The site on this target, a DUF2188 domain-containing protein from Luteibacter, posed a problem of mixed chemistry. Its strands and loops set acidic and basic side chains among aromatic rings and small polar groups. An antibody Fv had to cover the nonpolar surface while compensating any polar group it took out of water.

Target sequence: MQRTTLYLPFTTSPRGVWNVRRNADIIGQFPTRDEAMRHALSMIESITVHGGQPVDLKVEDEDGTWHLAELPEVTRRRI

Starting design: VH: QVQLQQSGPDVVRPGVSVKISCKGSGYTFTDHNIHWVKQSHAKSLEWIGVILTRSGKTKYNQKFKGKAAITVDKSSSTAYLELARLTSEDSAIYYCASIDRRYDMAYWGQGTSVTVSS VL: DIVLTQSPATLSVTPGDSVSLSCRASQTVEIDLHWYQQKSHESPRLLIKYITELMSGIPSRFSGSGSGTDFTLSINSVETEDFGMYFCQQRDKKNRTFGAGTKLELK

The predicted pose of the binder on its target:
């Protein structure tokens, strides 16, 4: 089964934008982390509903470590 | 015009220390971190470490702990790399680079040649 | 530490040829795989960030691809200004590591 991973890199610049990436491709840019996170969750719901494919969300913390995000109850039922 | 200007080449004896400077201009120096990278002729690039220019906190490649010390002077927009107890293995070109984590900005200094001769 | 293995070590080509440079990681890297160019007597220059994203000012003949452990830098129709060294680089929590590089040279 082919998996899609959404990535939310950490932004170290005070005025940098927050990117949401689908695999490597930027699919959204936002002024705040909260907005980027909301967009990522919305995309997970859309991909799960329309494609039925597993979707992971990985979030980079400020030390550069990627973590698998715990998804809301609705999106966790994608399996 | 972002520039990172490094100090000139050094030829030194084994056992002494050297301190390399890296002066940033054309941008807000404390908005980005300064990395140091070693390049020897026979080897690929080796990351030495990074200094968070706003806080002065550092993170090092374990290989260079005890060899390298990275500092910053915010008032002069200058980062420094000090290399201790030099041996011939330390002969290399040393680069500073101003990079943020997302690589929105990635500029490199011109490099500083260090030659350790007996 | 994650080891990056680049192949071939040297790639001899004529301008106009299209080429692919390989970078293989010893462990899965997420999207933190980046490509640098270094021409003779110059500093490294970031070409591609996050596997596929060209830096500003980089010609569109450069492209990046791959996932997991296998990554490729492609140059469509090599120009004489492209000769030099190409390094892949990864970032993890503890370290940043570079491949040994591929030298792109005139045949």
């Amino acid at each position: 089964m082919q998996r899609t991973t959404l990535y939310l890199p950490f932004t170290t610049s005070p005025r940098g934008v927050w990117n949401v990436r689908r695999n490597a491709d930027i699919i959204g840019q936002f002024p705040t982390r909260d907005e980027a996170m909301r967009h990522a969750l919305s995309m997970i719901e859309s991909i799960t509903v329309h494609g039925g494919q597993p979707v992971d969300l990985k979030v980079e913390d400020e030390d550069g470590t990627w973590h698998l995000a715990e998804l809301p109850e609705v999106t966790r039922r994608r399996i | 015009q972002v520039q990172l200007q490094q100090s000139g080449p050094d030829v030194v004896r084994p056992g002494v220390s050297v301190k390399i400077s890296c002066k940033g201009s054309g941008y807000t120096f404390t908005d980005h971190n300064i990395h140091w990278v070693k390049q020897s002729h026979a080897k690929s690039l080796e990351w030495i470490g990074v200094i968070l220019t706003r806080s002065g906190k550092t993170k090092y490649n374990q290989k260079f702990k005890g060899k390298a010390a990275i500092t910053v002077d915010k008032s002069s927009s200058t980062a420094y790399l000090e290399l201790a107890r030099l041996t011939s293995e330390d002969s290399a070109i040393y680069y500073c680079a101003s990079i943020d984590r997302r690589y929105d900005m990635a500029y490199w200094g011109q490099g500083t040649s260090v030659t350790v001769s007996s | 530490d994650i080891v990056l293995t680049q192949s071939p070590a040297t790639l001899s080509v004529t301008p106009g040829d299209s080429v692919s440079l390989s970078c293989r990681a010893s462990q899965t890297v997420e999207i933190d795989l980046h490509w640098y160019q270094q021409k003779s007597h110059e500093s490294p220059r970031l070409l591609i960030k996050y596997i596929t994203e060209l830096m500003s000012g980089i010609p569109s003949r450069f492209s990046g691809s791959g996932s997991g452990t296998d990554f490729t830098l492609s140059i469509n129709s090599v120009e004489t200004e492209d000769f030099g060294m190409y390094f892949c680089q990864q970032r993890d929590k503890k370290n940043r590591t570079f491949g040994a590089g591929t030298k792109l040279e005139l045949k």

All structures and binding effects here are computed estimates that only experiments could confirm. Residues are numbered sequentially along each chain, and binder residues are marked VH or VL. Each mutant was compared with the parent sequence, meaning the best design up to that point. The starting design could not be placed reliably on the target.

## VH D31S and R101I

The predicted interaction suffered when VH D31S in CDR-H1 was combined with VH R101I in CDR-H3. Each edit removed a charge, leaving a small hydroxyl at one position and a branched hydrocarbon at the other. Neither design had a dependable binding mode, so contacts could not explain the loss, and neither edit could be blamed alone. Both were dropped.

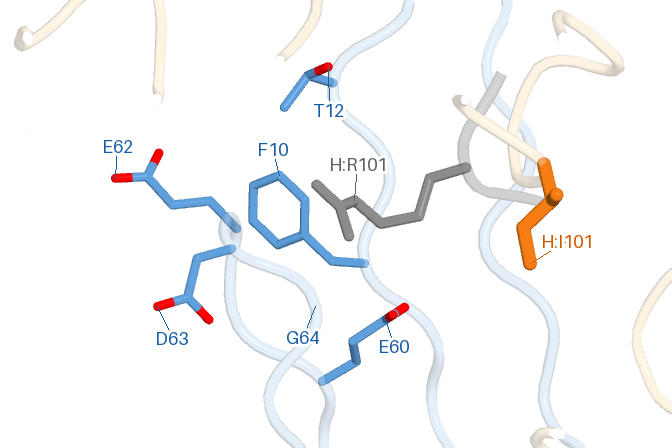
VH R101I near target Phe10, Glu60 and Glu62, with the old side chain gray, the new one orange and target residues blue. In every panel, a dashed line is a polar contact in that particular model; the text follows the consensus of the predictions, so the two can differ.

## VL I51M

Carrying VL I51M in CDR-L2, the binder was predicted to bind more weakly than the parent sequence. Methionine is longer and more flexible than isoleucine, but with the docking still uncertain, no contact accounted for the difference. VL Ile51 stayed.

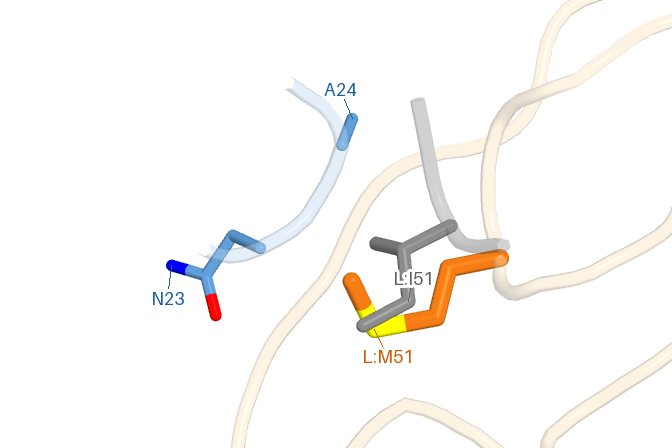
VL I51M with target Asn23 and Ala24.

## VL T52I

For predicted binding, VL T52I in CDR-L2 was beneficial. A credible complex appeared, with VL Ile52 resting against target Arg21 and Ile26. Isoleucine keeps threonine's branching but replaces its hydroxyl with hydrocarbon, which probably suited both Ile26 and the aliphatic stem of Arg21. This mutant became the parent sequence.

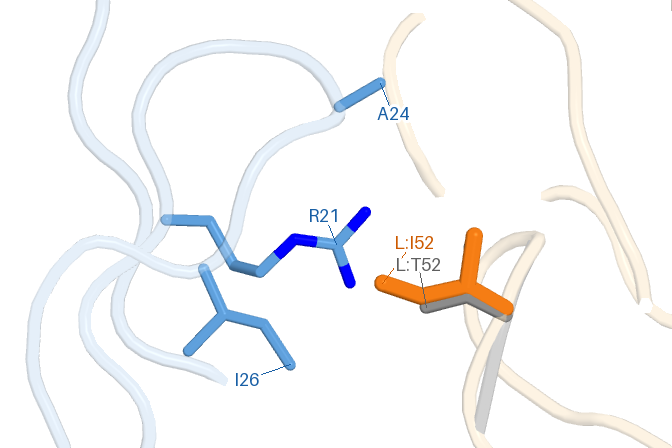
VL T52I with target Arg21, Ala24 and Ile26, the old binder overlaid on the new pose.

## VL I31M

The modelled interaction suffered with VL I31M in CDR-L1. VL Ile31 had nestled against target Tyr7, Arg21, Asn23 and Trp66, whereas the mutant could no longer be placed reliably. Since both side chains are nonpolar, the compact shape of isoleucine seemed to matter, and it was retained.

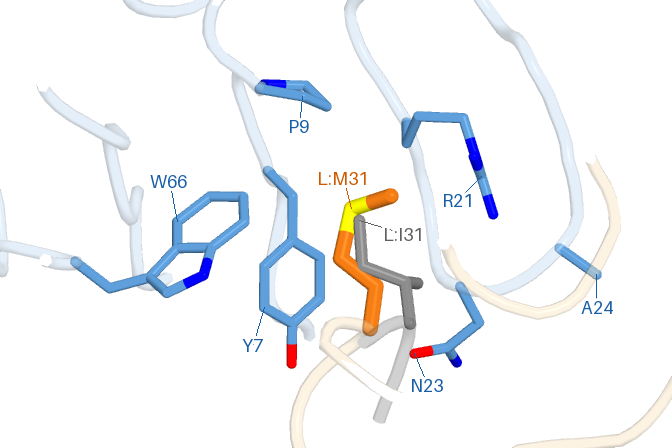
VL I31M among target Tyr7, Arg21, Asn23 and Trp66.

## VH R102K

With VH R102K in CDR-H3, predicted binding roughly matched that of the parent sequence. VH Arg102 had only grazed target Thr12, Ser13 and Pro14, and lysine settled against Thr12. Neither formed a salt bridge, suggesting that a positive charge achieved little here. The edit was not adopted.

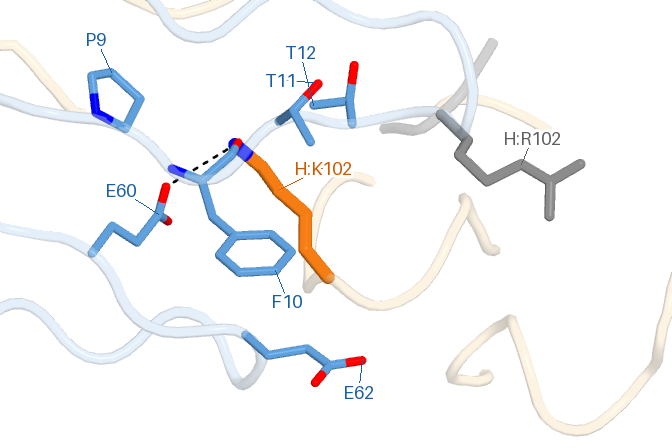
VH R102K near target Thr11 and Thr12, the old binder overlaid on the new pose.

## VL I52D

VL I52D was harmful to predicted binding. The packing of VL Ile52 on target Arg21 and Ile26 gave way to an uncertain placement. Aspartate might in principle have paired with Arg21, but this CDR-L2 position apparently needed nonpolar bulk more than a complementary charge. Isoleucine stayed.

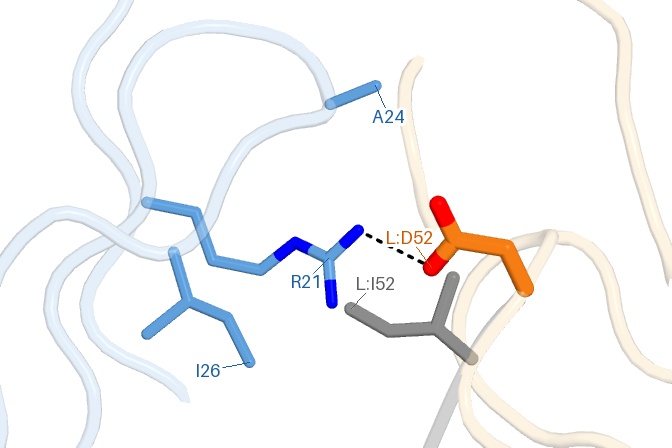
VL I52D with target Arg21, Ala24 and Ile26.

## VL I31R and I52A

The computed interaction suffered severely when VL I31R was paired with VL I52A, and no trustworthy complex remained. Arginine put a long, charged side chain where VL Ile31 had met target Tyr7, Arg21, Asn23 and Trp66, while alanine removed most of the hydrocarbon that had reached Arg21 and Ile26. Either could have contributed, and both were discarded.

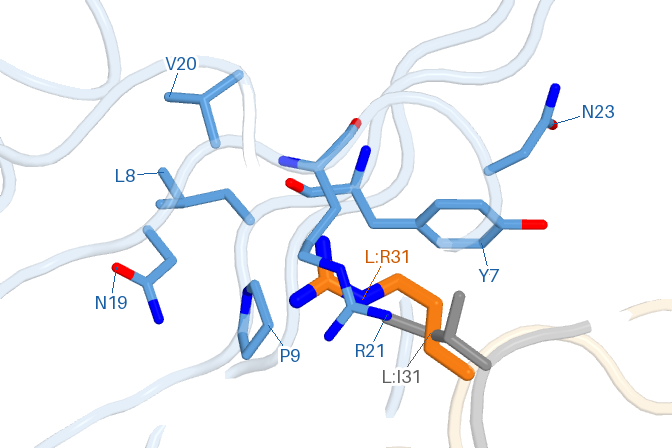
VL I31R near target Tyr7, Arg21 and Asn23, the mutant overlaid on the earlier pose.

## VL I51V

Carrying VL I51V, the binder formed a weaker predicted interaction than the parent sequence. VL Ile51 had merely brushed target Arg21, and the shorter valine packed against Ala24, so the contacts did not explain the decline. Isoleucine, now preferred over both methionine and valine, remained.

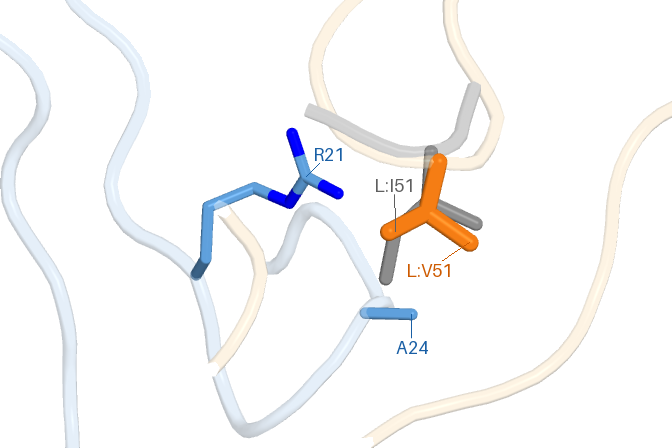
VL I51V with target Arg21 and Ala24.

## VH R102D and VL R91K

Together, VH R102D and VL R91K were beneficial for predicted binding. VH Asp102 exchanged arginine's glancing loop contacts for a hydrogen bond to target Asn19. In CDR-L3, VL Lys91 preserved the salt bridge to target Glu60 and added a hydrogen bond to the Gly64 backbone.

The binder also shifted. VH Asp31 reached target Pro14, the VH Arg101 backbone bonded to Thr11, and VL Ile31 gained Ala24 while leaving Trp66. VL Tyr50 lost its hydrogen bonds to Arg21 and Glu60. This comparison could not divide the credit between the edits, and both entered the parent sequence.

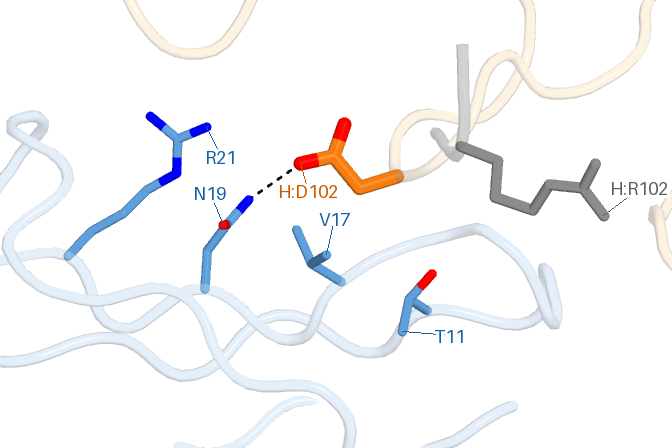
VH R102D with target Thr11, Asn19 and Arg21, the old binder overlaid on the new pose.

## VL Y50D

The predicted interaction suffered with VL Y50D in CDR-L2. VL Tyr50 had lain against target Pro9 and Arg21. Aspartate formed a salt bridge with Arg21 and bonded to it through its backbone, but hydrogen bonds from VH Asp31, Arg101 and Asp102 to target Thr12, Thr11 and Asn19, respectively, disappeared. The broad ring may have helped seat the whole Fv, and it was kept.

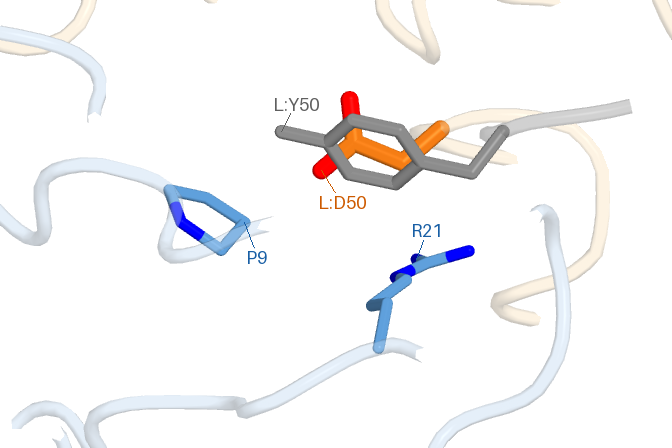
VL Y50D with target Pro9 and Arg21.

## VL K93N

With VL K93N in CDR-L3, the binder was expected to bind more strongly than the parent sequence. Lysine had found no lasting partner, whereas VL Asn93 packed on target Thr65 and hydrogen-bonded to the Trp66 backbone. A short amide plausibly suited this strand's exposed backbone. Elsewhere, VH Asp102 gained a salt bridge to target Arg21, and VH Arg101 lost its bond to Thr11. The edit was carried forward.

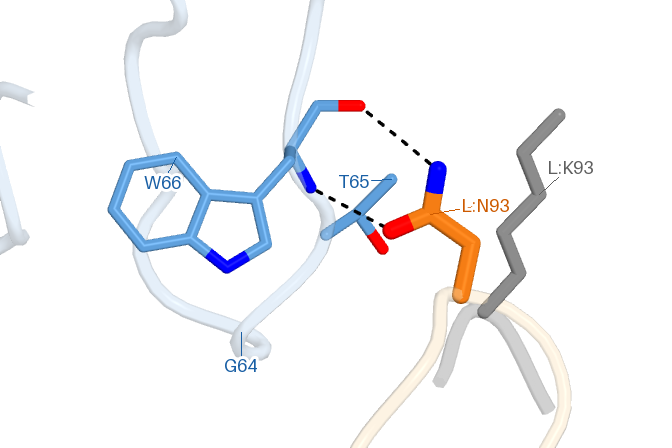
VL K93N with target Gly64, Thr65 and Trp66.

## VH D102R

The reversion VH D102R was harmful to modelled binding. Aspartate's hydrogen bond to target Asn19 and salt bridge to Arg21 gave way to a faint touch on Thr12. VL Ile31 and Tyr50 rearranged their contacts, and VH Leu52 left target Glu62. This edit isolated the value of VH Asp102, which stayed: an acid could apparently engage partners that arginine, and earlier lysine, had not.

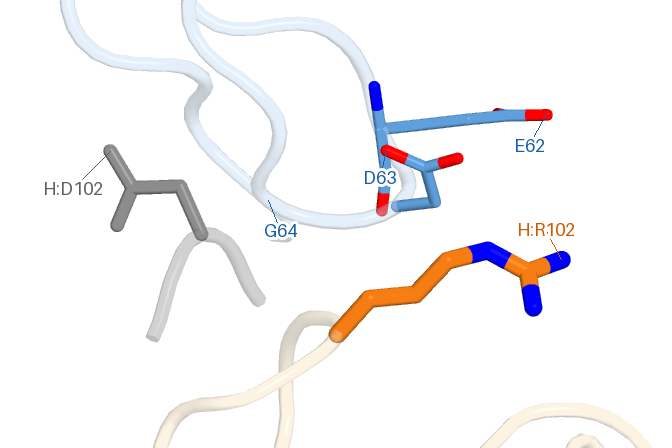
VH D102R with target Glu62, Asp63 and Gly64, the old binder overlaid on the new pose.

## VL I52L

The predicted interaction was essentially unaffected by VL I52L. Since the shift, VL Ile52 had packed on target Ala24 and Asp25, and leucine retained the Ala24 contact. Alongside the threonine and aspartate results, this suggested that nonpolar bulk mattered more than exact branching. The parent sequence was unchanged.

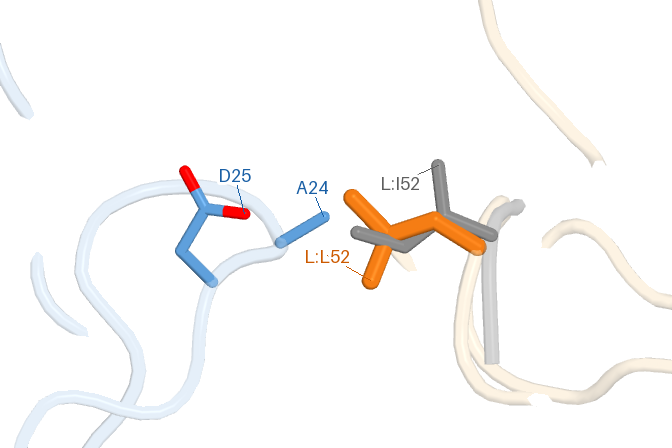
VL I52L with target Ala24 and Asp25.

## VH N33R

Carrying VH N33R in CDR-H1, the binder about equalled the parent sequence in predicted strength. Like asparagine, arginine hydrogen-bonded to the target Glu62 backbone. It also packed on that residue, and VH Arg101 regained its backbone bond to Thr11. The added charge found no salt bridge, perhaps limiting its value, and the edit was set aside.

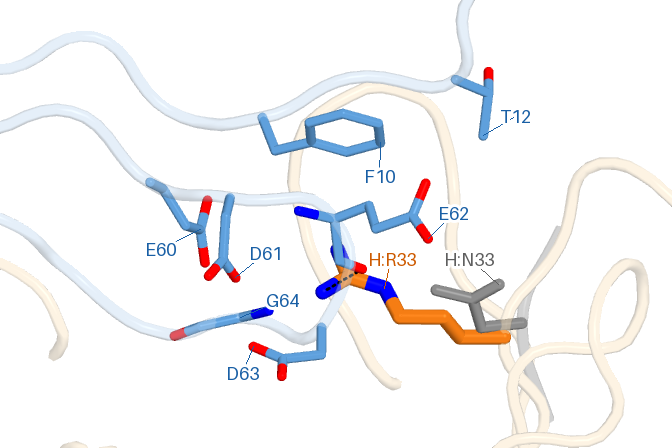
VH N33R near target Glu60, Glu62 and Asp63.

## VL E53T

For predicted binding, VL E53T in CDR-L2 was largely inconsequential. The salt bridge from VL Glu53 to target Arg21 became a hydrogen bond, while VH Lys57 gained a salt bridge to target Asp63. Either a neutral polar partner sufficed for Arg21 or the changes offset each other. Glutamate stayed.

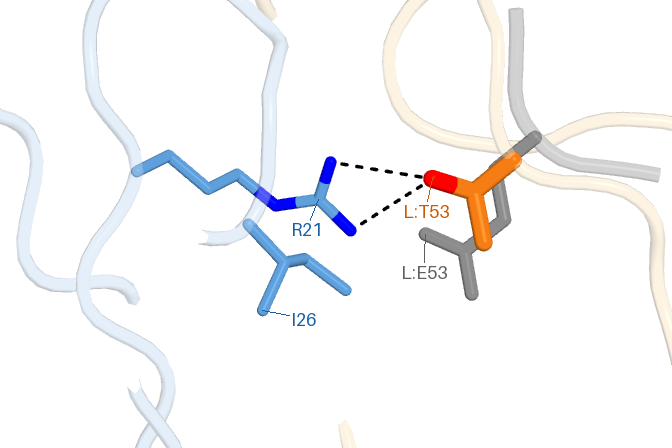
VL E53T with target Arg21 and Ile26.

## VH K59L and VL N93L

The computed interaction suffered with VH K59L in CDR-H2 plus VL N93L. VH Lys59 had hydrogen-bonded to target Thr65, but leucine only skimmed Asp63. VL Leu93 still packed on Thr65, yet lost the bond to the Trp66 backbone. Leucine's side chain cannot hydrogen-bond, a likely reason for the decline, though the edits were not separated. Neither was kept.

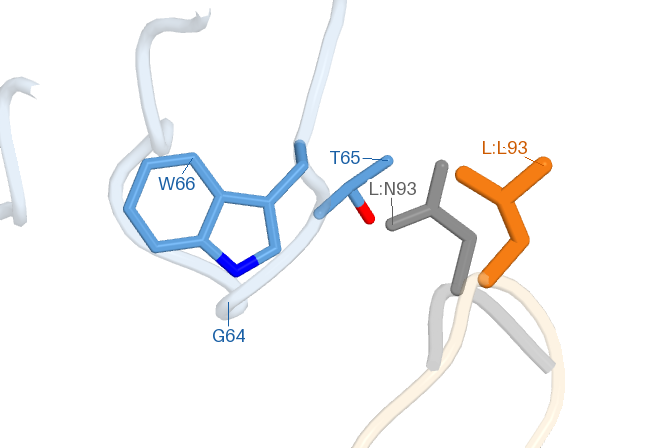
VL N93L with target Gly64, Thr65 and Trp66.

## VL D32E

With VL D32E in CDR-L1, the predicted interaction was stronger than that of the parent sequence. Glutamate kept aspartate's hydrogen bond and packing with target Trp66, although it came close to the like-charged Glu60. VH Lys59 gained a salt bridge and a hydrogen bond to the backbone of target Asp63, and VH Arg101 packed on Phe10, while VH Asp102 lost its salt bridge to Arg21. The extra methylene may have allowed a better overall fit, since local contacts did not explain the gain. The edit was kept.

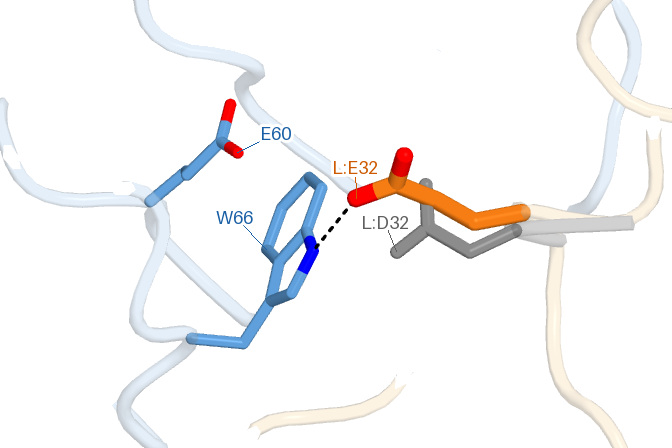
VL D32E with target Glu60 and Trp66.

## What the target wanted

The best design combined VH R102D with VL D32E, T52I, R91K and K93N. It had a confidently modelled interface and was predicted to bind far better than the start.

Final design: VH: QVQLQQSGPDVVRPGVSVKISCKGSGYTFTDHNIHWVKQSHAKSLEWIGVILTRSGKTKYNQKFKGKAAITVDKSSSTAYLELARLTSEDSAIYYCASIDRDYDMAYWGQGTSVTVSS VL: DIVLTQSPATLSVTPGDSVSLSCRASQTVEIELHWYQQKSHESPRLLIKYIIELMSGIPSRFSGSGSGTDFTLSINSVETEDFGMYFCQQKDNKNRTFGAGTKLELK

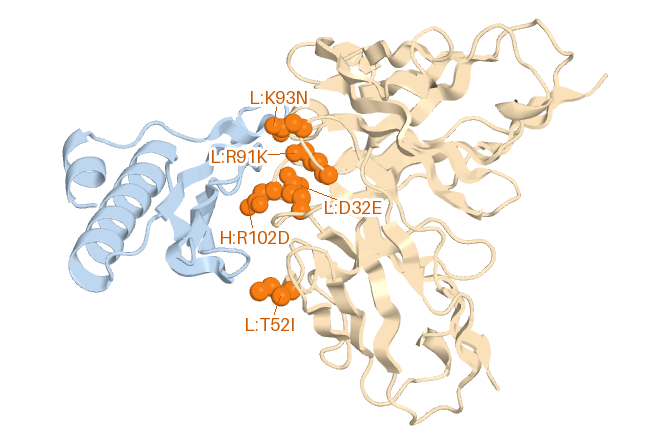
The final complex, with the target pale blue, the binder pale orange and side chains that differ from the start as orange spheres.

The predictions favored nonpolar packing around the target's Tyr7 and Arg21 to Asp25: isoleucine at VL 31 and 51, tyrosine at VL 50, and isoleucine or leucine at VL 52.

Elsewhere they favored well-placed polar groups. VH Asp102 bonded to target Asn19 and, backbone to backbone, Phe10. VL Glu32 engaged the Trp66 side chain, and VL Asn93 its backbone. Basic residues met the acidic patch, with VH Arg101 and VL Lys91 at target Glu60 and VH Lys59 at Asp63, although none was tested alone. VH Asp31 at target Thr12 and Pro14, VH Leu52 at Glu62 and Asp63, and VL Glu30 at Tyr7 and Lys58 also contributed contacts. VH 33 and VL 53 tolerated the alternatives tried.

The predictions disfavored aspartate at VL 50 or 52, reshaping the isoleucines at VL 31 or 51, a basic residue at VH 102, and paired leucines at VH 59 and VL 93. Above all, they argued against giving up good packing merely to place a charge opposite target Arg21.